Designing a minibinder against a mycobacterial ester cyclase

The target was an ester cyclase from Mycobacteriaceae.

Target sequence: MASTRAELEDLYRRYLNACNDHDIDRMSTFYSGAIRVNDSPMPPGAVAEQFAPIFAAFPDWRWEVRGLAIDGDLISLRFEVGGTHLGTFAGVPGTNRRVSIPEFTIYRVEDQLFADVWDLSDMTSLLAQISH

Starting binder sequence: MREKVREILKDFFEKALNGFGLYGNYDVAYEVYEIIIGKKPSPEAIVNVYDRLREDAVEVIEATEEGEDFSEVVEEILEELIEEIIEEDEEEN

The two are predicted to dock like this:
């Protein structure tokens, strides 16, 4: 049974709230057991744990939605993401600098769970901003 | 140098086998580059090593599923990785 647009908007809003609360356990509940990230299978716990280094280094890391489109079972997001560099990330101890980068994500939803995630973020820019 | 990178890669790929995917982080890429080259990587170098390690993790998983020996696959990757990182550093200078 396919999800309605309203159901997908609600699903995504709840997921985004978990992300911005840095609640890795709650985030993991949104992933299918067969989830693929950028076409690679990953256990849901591993998907969620990818965020731990970001949350540790940027305790105020936040996703700000700049565009959202829903078509069929796909949710497409354009974000501005960032925070304050307070912990070690990529070998660089906290600099107190604020960073901001674009991120684009497409989710494919199946049975009210994310079954595919395609993500691209400007990590080169992030690393340049903390390296000066 | 080679021995330390081997230890890092084995740990990284064992985690990939248990939690497959892009379970690398940029700290691993930074550490591998710094040990091989002896200096801090540029942002581009970190991203390049990170992307390469992601591809390597897929290779390790596929090869071990086909029955190849984990340690032998990692050794092959180690040799190729060292060569590629050195070449990329030389191109930047």
């Amino acid at each position: 049974m396919a999800s309605t647009r309203a159901e997908l908007e609600d699903l995504y809003r709840r997921y985004l709230n978990a992300c911005n609360d840095h609640d890795i356990d709650r985030m993991s509940t949104f992933y299918s057991g067969a989830i693929r990230v950028n076409d690679s299978p990953m256990p849901p716990g591993a998907v969620a744990e990818q965020f731990a280094p970001i949350f540790a280094a940027f305790p105020d890391w936040r996703w700000e939605v700049r565009g959202l489109a829903i078509d069929g079972d796909l949710i497409s997001l354009r974000f501005e993401v960032g925070g304050t560099h307070l912990g070690t990330f990529a070998g660089v101890p906290g600099t107190n600098r604020r960073v901001s980068i674009p991120e684009f994500t497409i989710y494919r939803v199946e049975d009210q769970l994310f079954a595919d995630v395609w993500d691209l973020s400007d990590m080169t820019s992030l690393l340049a901003q903390i390296s000066h | 140098m080679r021995e330390k990178v081997r230890e890092i890669l084995k740990d990284f790929f064992e985690k990939a086998l248990n939690g497959f995917g892009l379970y690398g982080n940029y700290d691993v890429a930074y550490e591998v580059y710094e040990i091989i080259i002896g200096k801090k990587p540029s942002p581009e170098a970190i991203v390049n090593v990170y992307d390469r390690l992601r591809e390597d993790a897929v290779e390790v998983i596929e090869a071990t599923e086909e029955g190849e020996d984990f340690s032998e696959v990692v050794e092959e990757i180690l040799e190729e990785l060292i060569e590629e990182i050195i070449e990329e550093d030389e191109e930047e200078n």

All structures and outcomes described here came from computational prediction, and none was measured in an experiment.

Round 1 made the binder mutations D27→N and Y50→N, and the result was expected to be a stronger binder than the start. In helix 2, D27 had hydrogen-bonded to the backbone of target A90 and G91, while the neutral N27 kept only the bond to A90. Position 50, in helix 3, made no lasting contact either way. Elsewhere, binder F20 settled against target E49. Neither mutation could be credited alone, and both entered the working design.

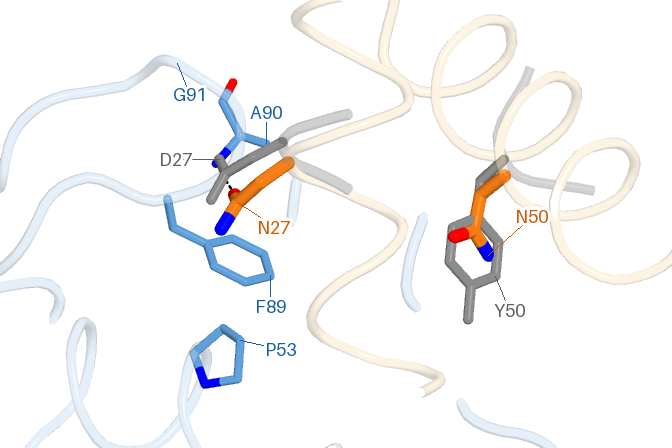
D27→N and Y50→N are shown with target P53, F89, A90 and G91, with old side chains gray, new ones orange and target residues blue. Only one of the repeated predictions is pictured each time, with dashes for its possible hydrogen bonds; only those that persist from model to model count as bonds in the text.

Round 2 combined G19→L, Y26→W, Y30→M and I61→W. A much weaker binder was expected, and the variant was dropped. It could not be placed reliably on the target, so its contacts were unknown. In helix 2 of the working design, Y26 lay against target F89 and M123, and Y30 against target A90 and G91. Replacing both rings may have spoiled that fit.

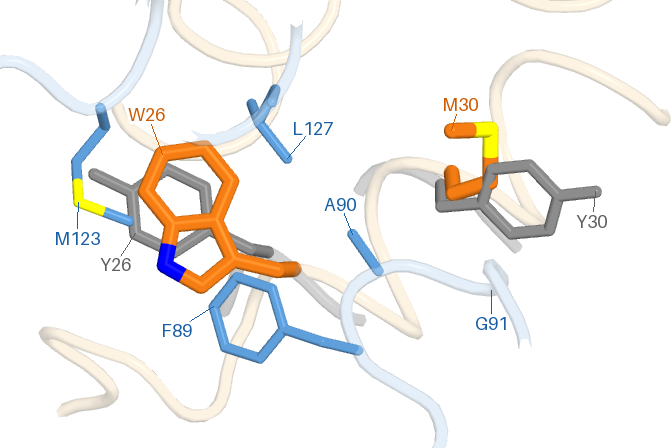
Y26→W and Y30→M are shown with target F89, A90, G91, M123 and L127.

Round 3 tried L22→F, N27→Q, P43→R and V47→P, giving what was expected to be a far weaker binder. No dependable complex emerged. Binder P43 and V47, in helix 3, had covered target L127, A128, M123 and T124. Arginine brings charge to this largely nonpolar patch, and proline within a helix breaks backbone hydrogen bonding, so either could have contributed.

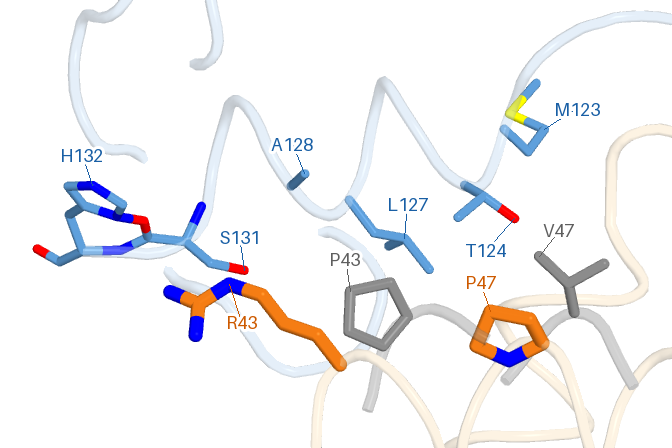
P43→R and V47→P are shown with target M123, T124, L127 and A128.

With L17→S, Y23→I, N27→Y and E44→Q, round 4 was expected to yield a much weaker binder, and its placement was uncertain. Binder Y23, in the loop after helix 1, had rested on target Q50, and N27 had bonded to the target A90 backbone. Isoleucine and tyrosine would probably struggle to reproduce those respective contacts. The working design stood.

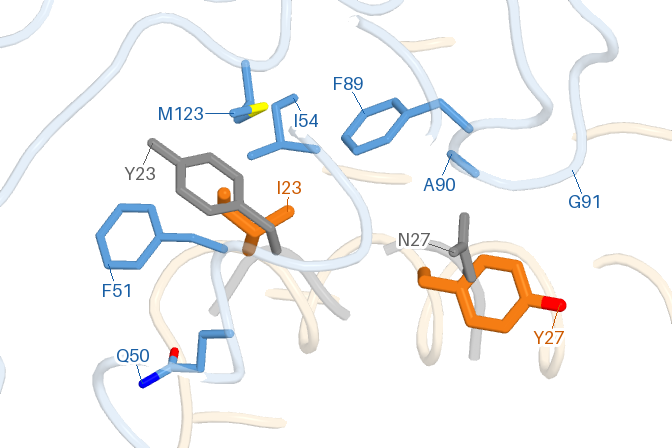
Y23→I and N27→Y are shown with target Q50, F89, A90 and G91.

Round 5 changed V47→Q and R54→K in helix 3. This variant was expected to be a weaker binder and was set aside. V47 had sat snugly against target M123 and T124, whereas Q47 only grazed them and L127, although binder Y26 gained contact with target L127. Position 54 stayed clear of the target. The likeliest cause was the exchange of a compact hydrophobic side chain for a flexible polar one.

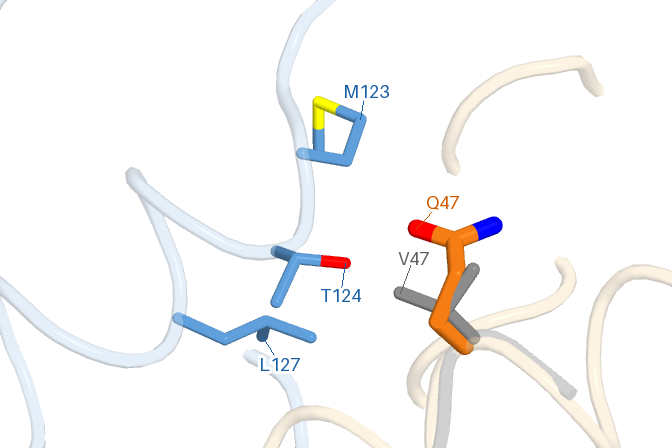
V47→Q is shown with target M123, T124 and L127.

Round 6 introduced L17→K, G21→Y, L22→V and Y26→V, and the expectation was a far weaker binder, with no trustworthy placement. Valine is probably too short to reach target F89 and M123 as binder Y26 had. Loop residue G21 had only brushed target Q50, but losing a glycine can restrict a loop's shape. None of the four was kept.

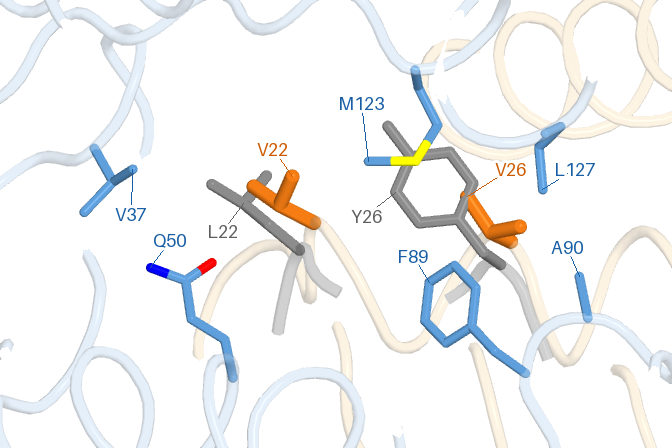
Y26→V and L22→V are shown with target Q50, F89, A90 and M123.

Round 7 brought A16→F, F20→K, N25→D and Y33→F. Together they were expected to make a stronger binder. In helix 1, A16 had scarcely reached target P43, but F16 lay against target M42, P43 and A46, a nonpolar surface suited to an aromatic ring. K20 only skimmed target E49, where F20 had sat closely, though its charge complements glutamate. Positions 25 and 33 made no persistent contact. F16 was the most plausible contributor, and all four joined the working design.

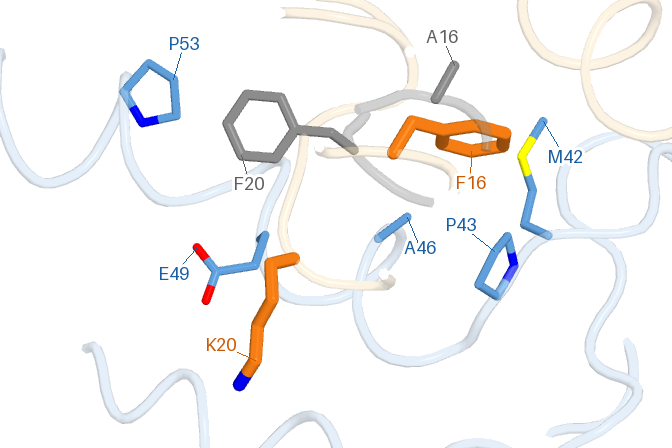
A16→F and F20→K are shown with target M42, P43, A46 and E49.

In round 8, K20→Q, Y30→F, P43→F and I46→V produced what was expected to be a much weaker binder. Its position on the target was unresolved. Binder I46 had bridged target A90 and L127, and valine would shorten that reach, while phenylalanine at binder position 43 would add bulk beside target L127 and A128. The conservative Y30→F could not be judged separately.

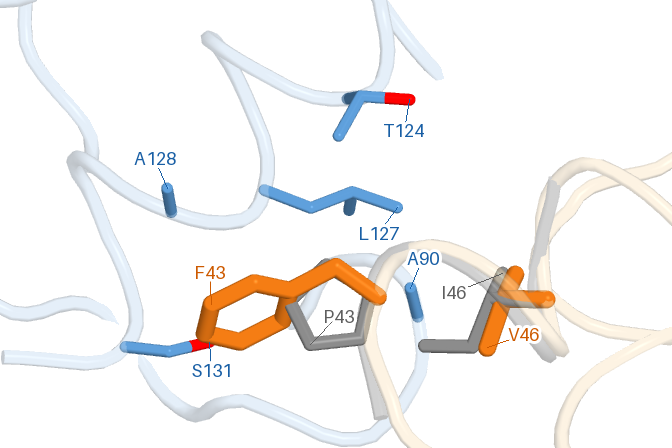
P43→F and I46→V are shown with target A90, T124, L127 and A128.

Round 9 tested N27→V, Y30→H, P43→T and V47→T. A far weaker binder was expected, and no credible complex was obtained. Valine has no side-chain group to bond with the target A90 backbone. The threonines also put hydroxyls where nonpolar residues had met target M123, T124, L127 and A128, which may have made burial less favorable. The working design was retained.

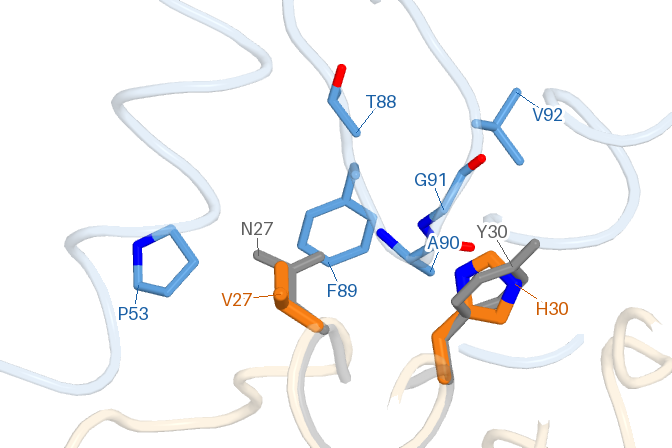
N27→V and Y30→H, laid onto the earlier design's pose, are shown with target F89, A90 and G91.

Round 10 made the single mutation L22→G, which was expected to give a much stronger binder. In the working design, this loop leucine had come to press against target E49, Q50 and P53, whereas G22 only lightly met target A46, E49 and Q50. Less contact was therefore favored. Glycine may have relieved crowding near these polar residues or allowed a better loop conformation. G22 was carried forward.

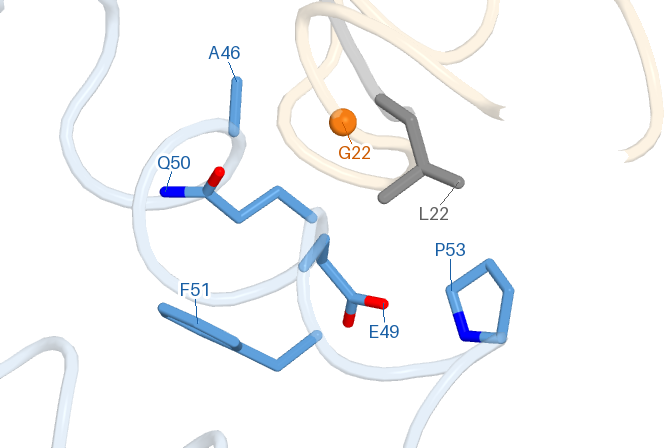
L22→G is shown with target A46, E49, Q50 and P53.

Round 11 combined N27→S, E44→H, V47→A and V58→L, a set expected to make a far weaker binder. The variant found no reliable placement and was discarded. Serine might fall short of the target A90 backbone, and alanine would cover less of target M123 and T124. Binder V58, in helix 3, had rested against target S40, and leucine's fit there remained unknown.

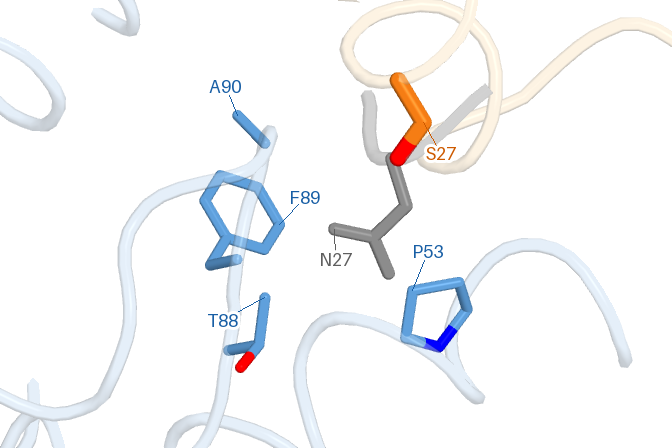
N27→S is shown with target P53, T88, F89 and A90.

N27→V, Y30→W, P43→E and I46→P followed in round 12. The variant was expected to be a much weaker binder, and its contacts could not be established. The mutations removed the amide that bonded to target A90, enlarged the ring over target G91, put charge beside target L127 and placed a proline within helix 3. Any of these could have mattered, and none was adopted.

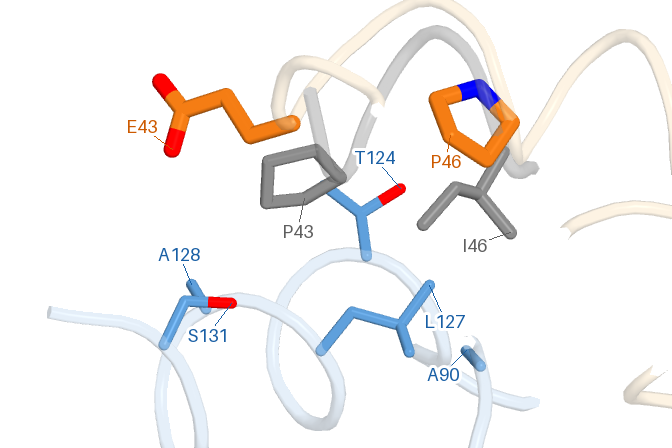
P43→E and I46→P, laid onto the earlier design's pose, are shown with target A90, T124, L127 and A128.

Round 13 paired F16→W with E44→Y, and a far weaker binder was expected. W16 lost the hold that F16 had on target M42, P43 and A46, while Y44 met target T124 more fully than E44 had. Binder Y23 shifted from target V37 and M42 toward F51 and P53, forming a backbone hydrogen bond with Q50, and binder I46 left target A90. Tryptophan may have been too large for the site, disturbing the wider fit. The pair was dropped.

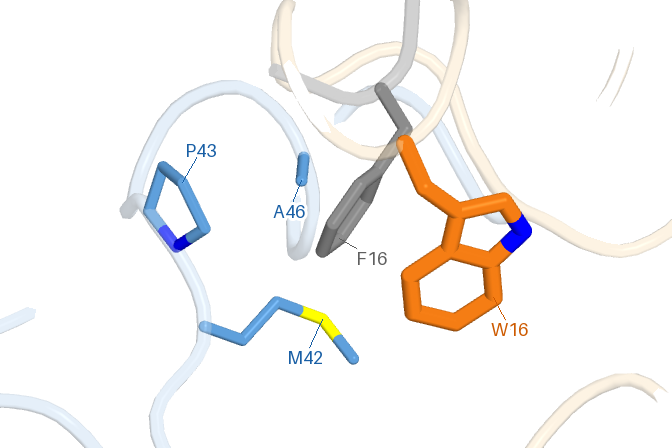
F16→W is shown with target M42, P43 and A46.

Round 14 restored two starting residues with G22→L and N27→D. The result was expected to be a much weaker binder and was not kept. L22 again leaned on target E49 and P53, and D27 bonded to the backbone of both target A90 and G91. Binder Y26 gained target A90, while binder Y23 lost target V37. Given round 10, leucine probably explained much of the decline, leaving the effect of aspartate unsettled.

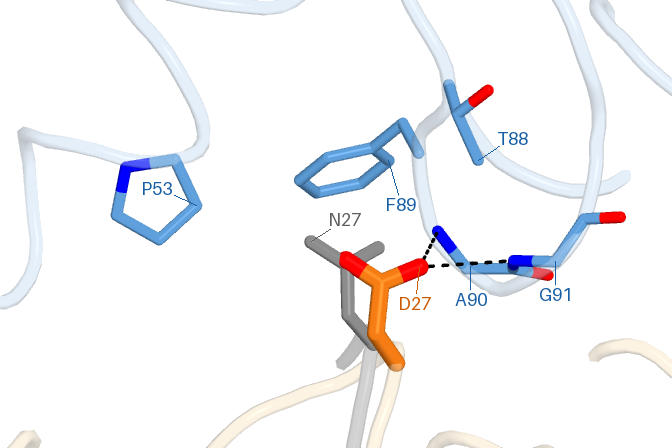
N27→D is shown with target T88, F89, A90 and G91.

Round 15 made F12→Q, Y23→A, I61→L and T64→V, yielding what was expected to be a stronger binder. Y23 had contacted target V37, M42 and Q50, with a hydrogen bond to Q50, but A23 retained only M42. In helix 3, I61 had met target M42 and P43, whereas L61 met target P41. Positions 12 and 64 had no sustained contact. These contacts did not explain the gain, though a less bulky loop echoed round 10. All four entered the working design.

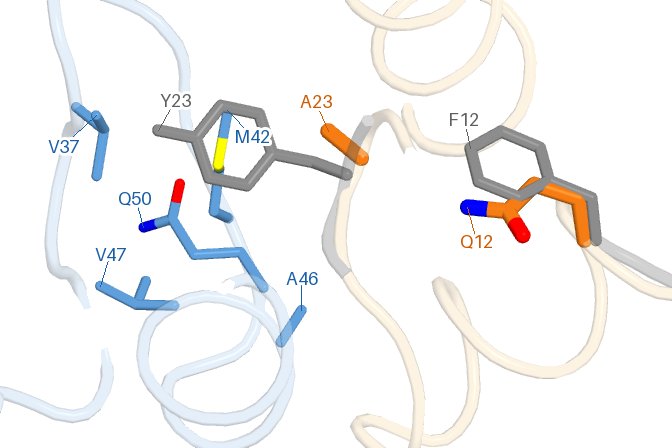
Y23→A and F12→Q are shown with target V37, M42, A46 and Q50.

Round 16 tried G21→N alone, and the variant was expected to be about as strong a binder as the working design. Both loop residues merely brushed target A46 and E49, suggesting room for a small polar side chain but no benefit from it. G21 stayed.

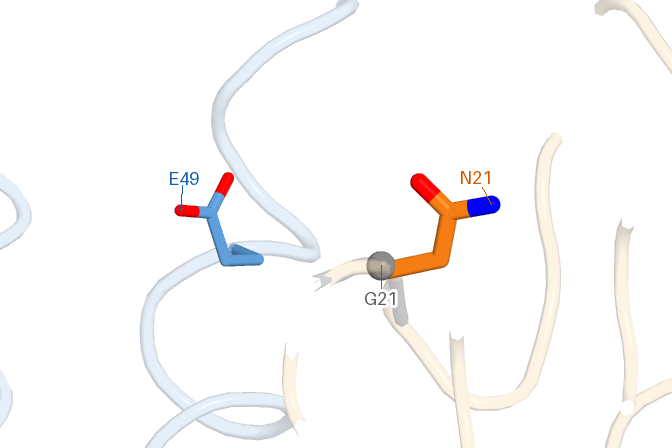
G21→N is shown with target E49.

Round 17 introduced K20→L, D25→A, Y26→R and V47→L. The expectation was a far weaker binder, and its placement was unreliable. Binder D25 had by now come to rest against target P53, a contact alanine might lose. Arginine would replace the ring beside target F89 and M123 with a charged chain, and leucine might fit target M123 and T124 less neatly than valine. The working design was unchanged.

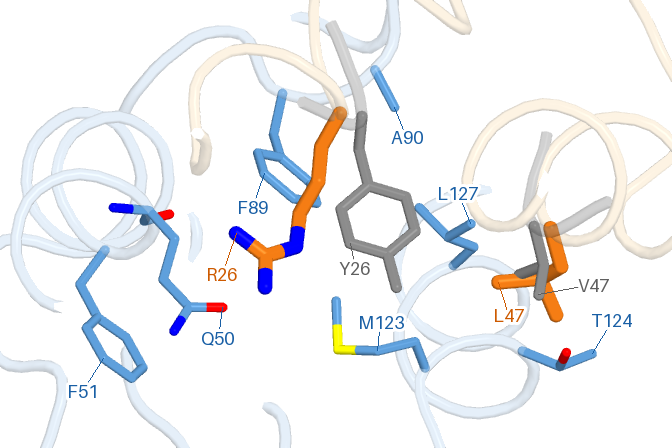
Y26→R and V47→L, laid onto the earlier design's pose, are shown with target F89, M123, T124 and L127.

Round 18 combined L17→W, G19→N, P43→W and V58→N, which were expected to give a much weaker binder. N19 hydrogen-bonded to the backbone of target G45 and A46, which G19 had only grazed, and W43 added target T124 to its L127 contact. Binder Y26 and N27 also gained contacts around target F89, A90 and G91. However, W17 lost a faint contact with target P43, N58 loosened from target S40, binder A23 left target M42, and binder V47 left target M123 and T124. The new contacts apparently came at the expense of more useful ones.

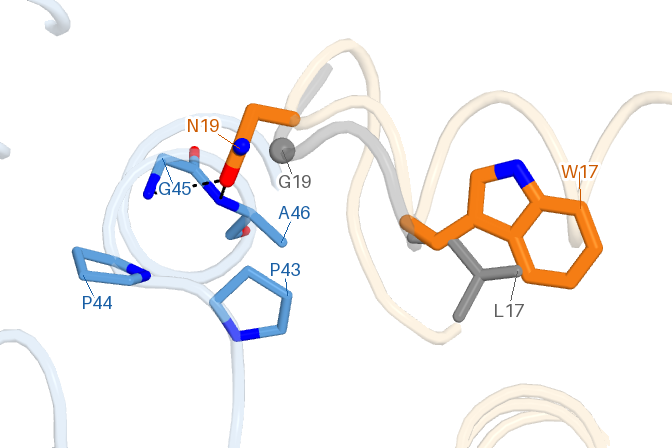
G19→N and L17→W are shown with target P43, P44, G45 and A46.

The best design was the one from round 15, carrying the mutations of rounds 1, 7, 10 and 15. It was expected to be a much stronger binder than the start, and its interface was predicted with confidence.

Final binder sequence: MREKVREILKDQFEKFLNGKGGAGDYNVAYEVFEIIIGKKPSPEAIVNVNDRLREDAVEVLEAVEEGEDFSEVVEEILEELIEEIIEEDEEEN

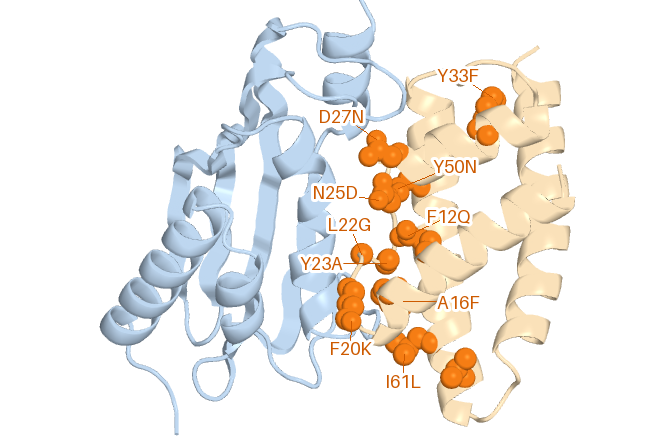
The whole final complex is shown with the target pale blue, the binder pale orange and side chains that differ from the start as orange spheres.

For this target, the predictions favored aromatic binder residues Y26 against target F89 and M123, and Y30 over target A90 and G91, with N27 bonding to the target A90 backbone. They favored compact nonpolar residues at binder P43, I46 and V47, covering target M123, T124 and L127. Every variant altering these positions in the working design was expected to be a weaker binder, although each carried several mutations.

Around target S40 to A46, the favored design used binder F16, supported by A23, V58 and L61, while binder D25 met target P53. The clearest single preference was glycine over leucine at binder position 22, facing target E49 and Q50. The predictions argued against bulk there, and more tentatively against tryptophan at binder position 16, polar or charged residues on the target's M123 to L127 patch, and new prolines within helix 3. Extra contacts and hydrogen bonds were not in themselves enough to raise predicted binding strength.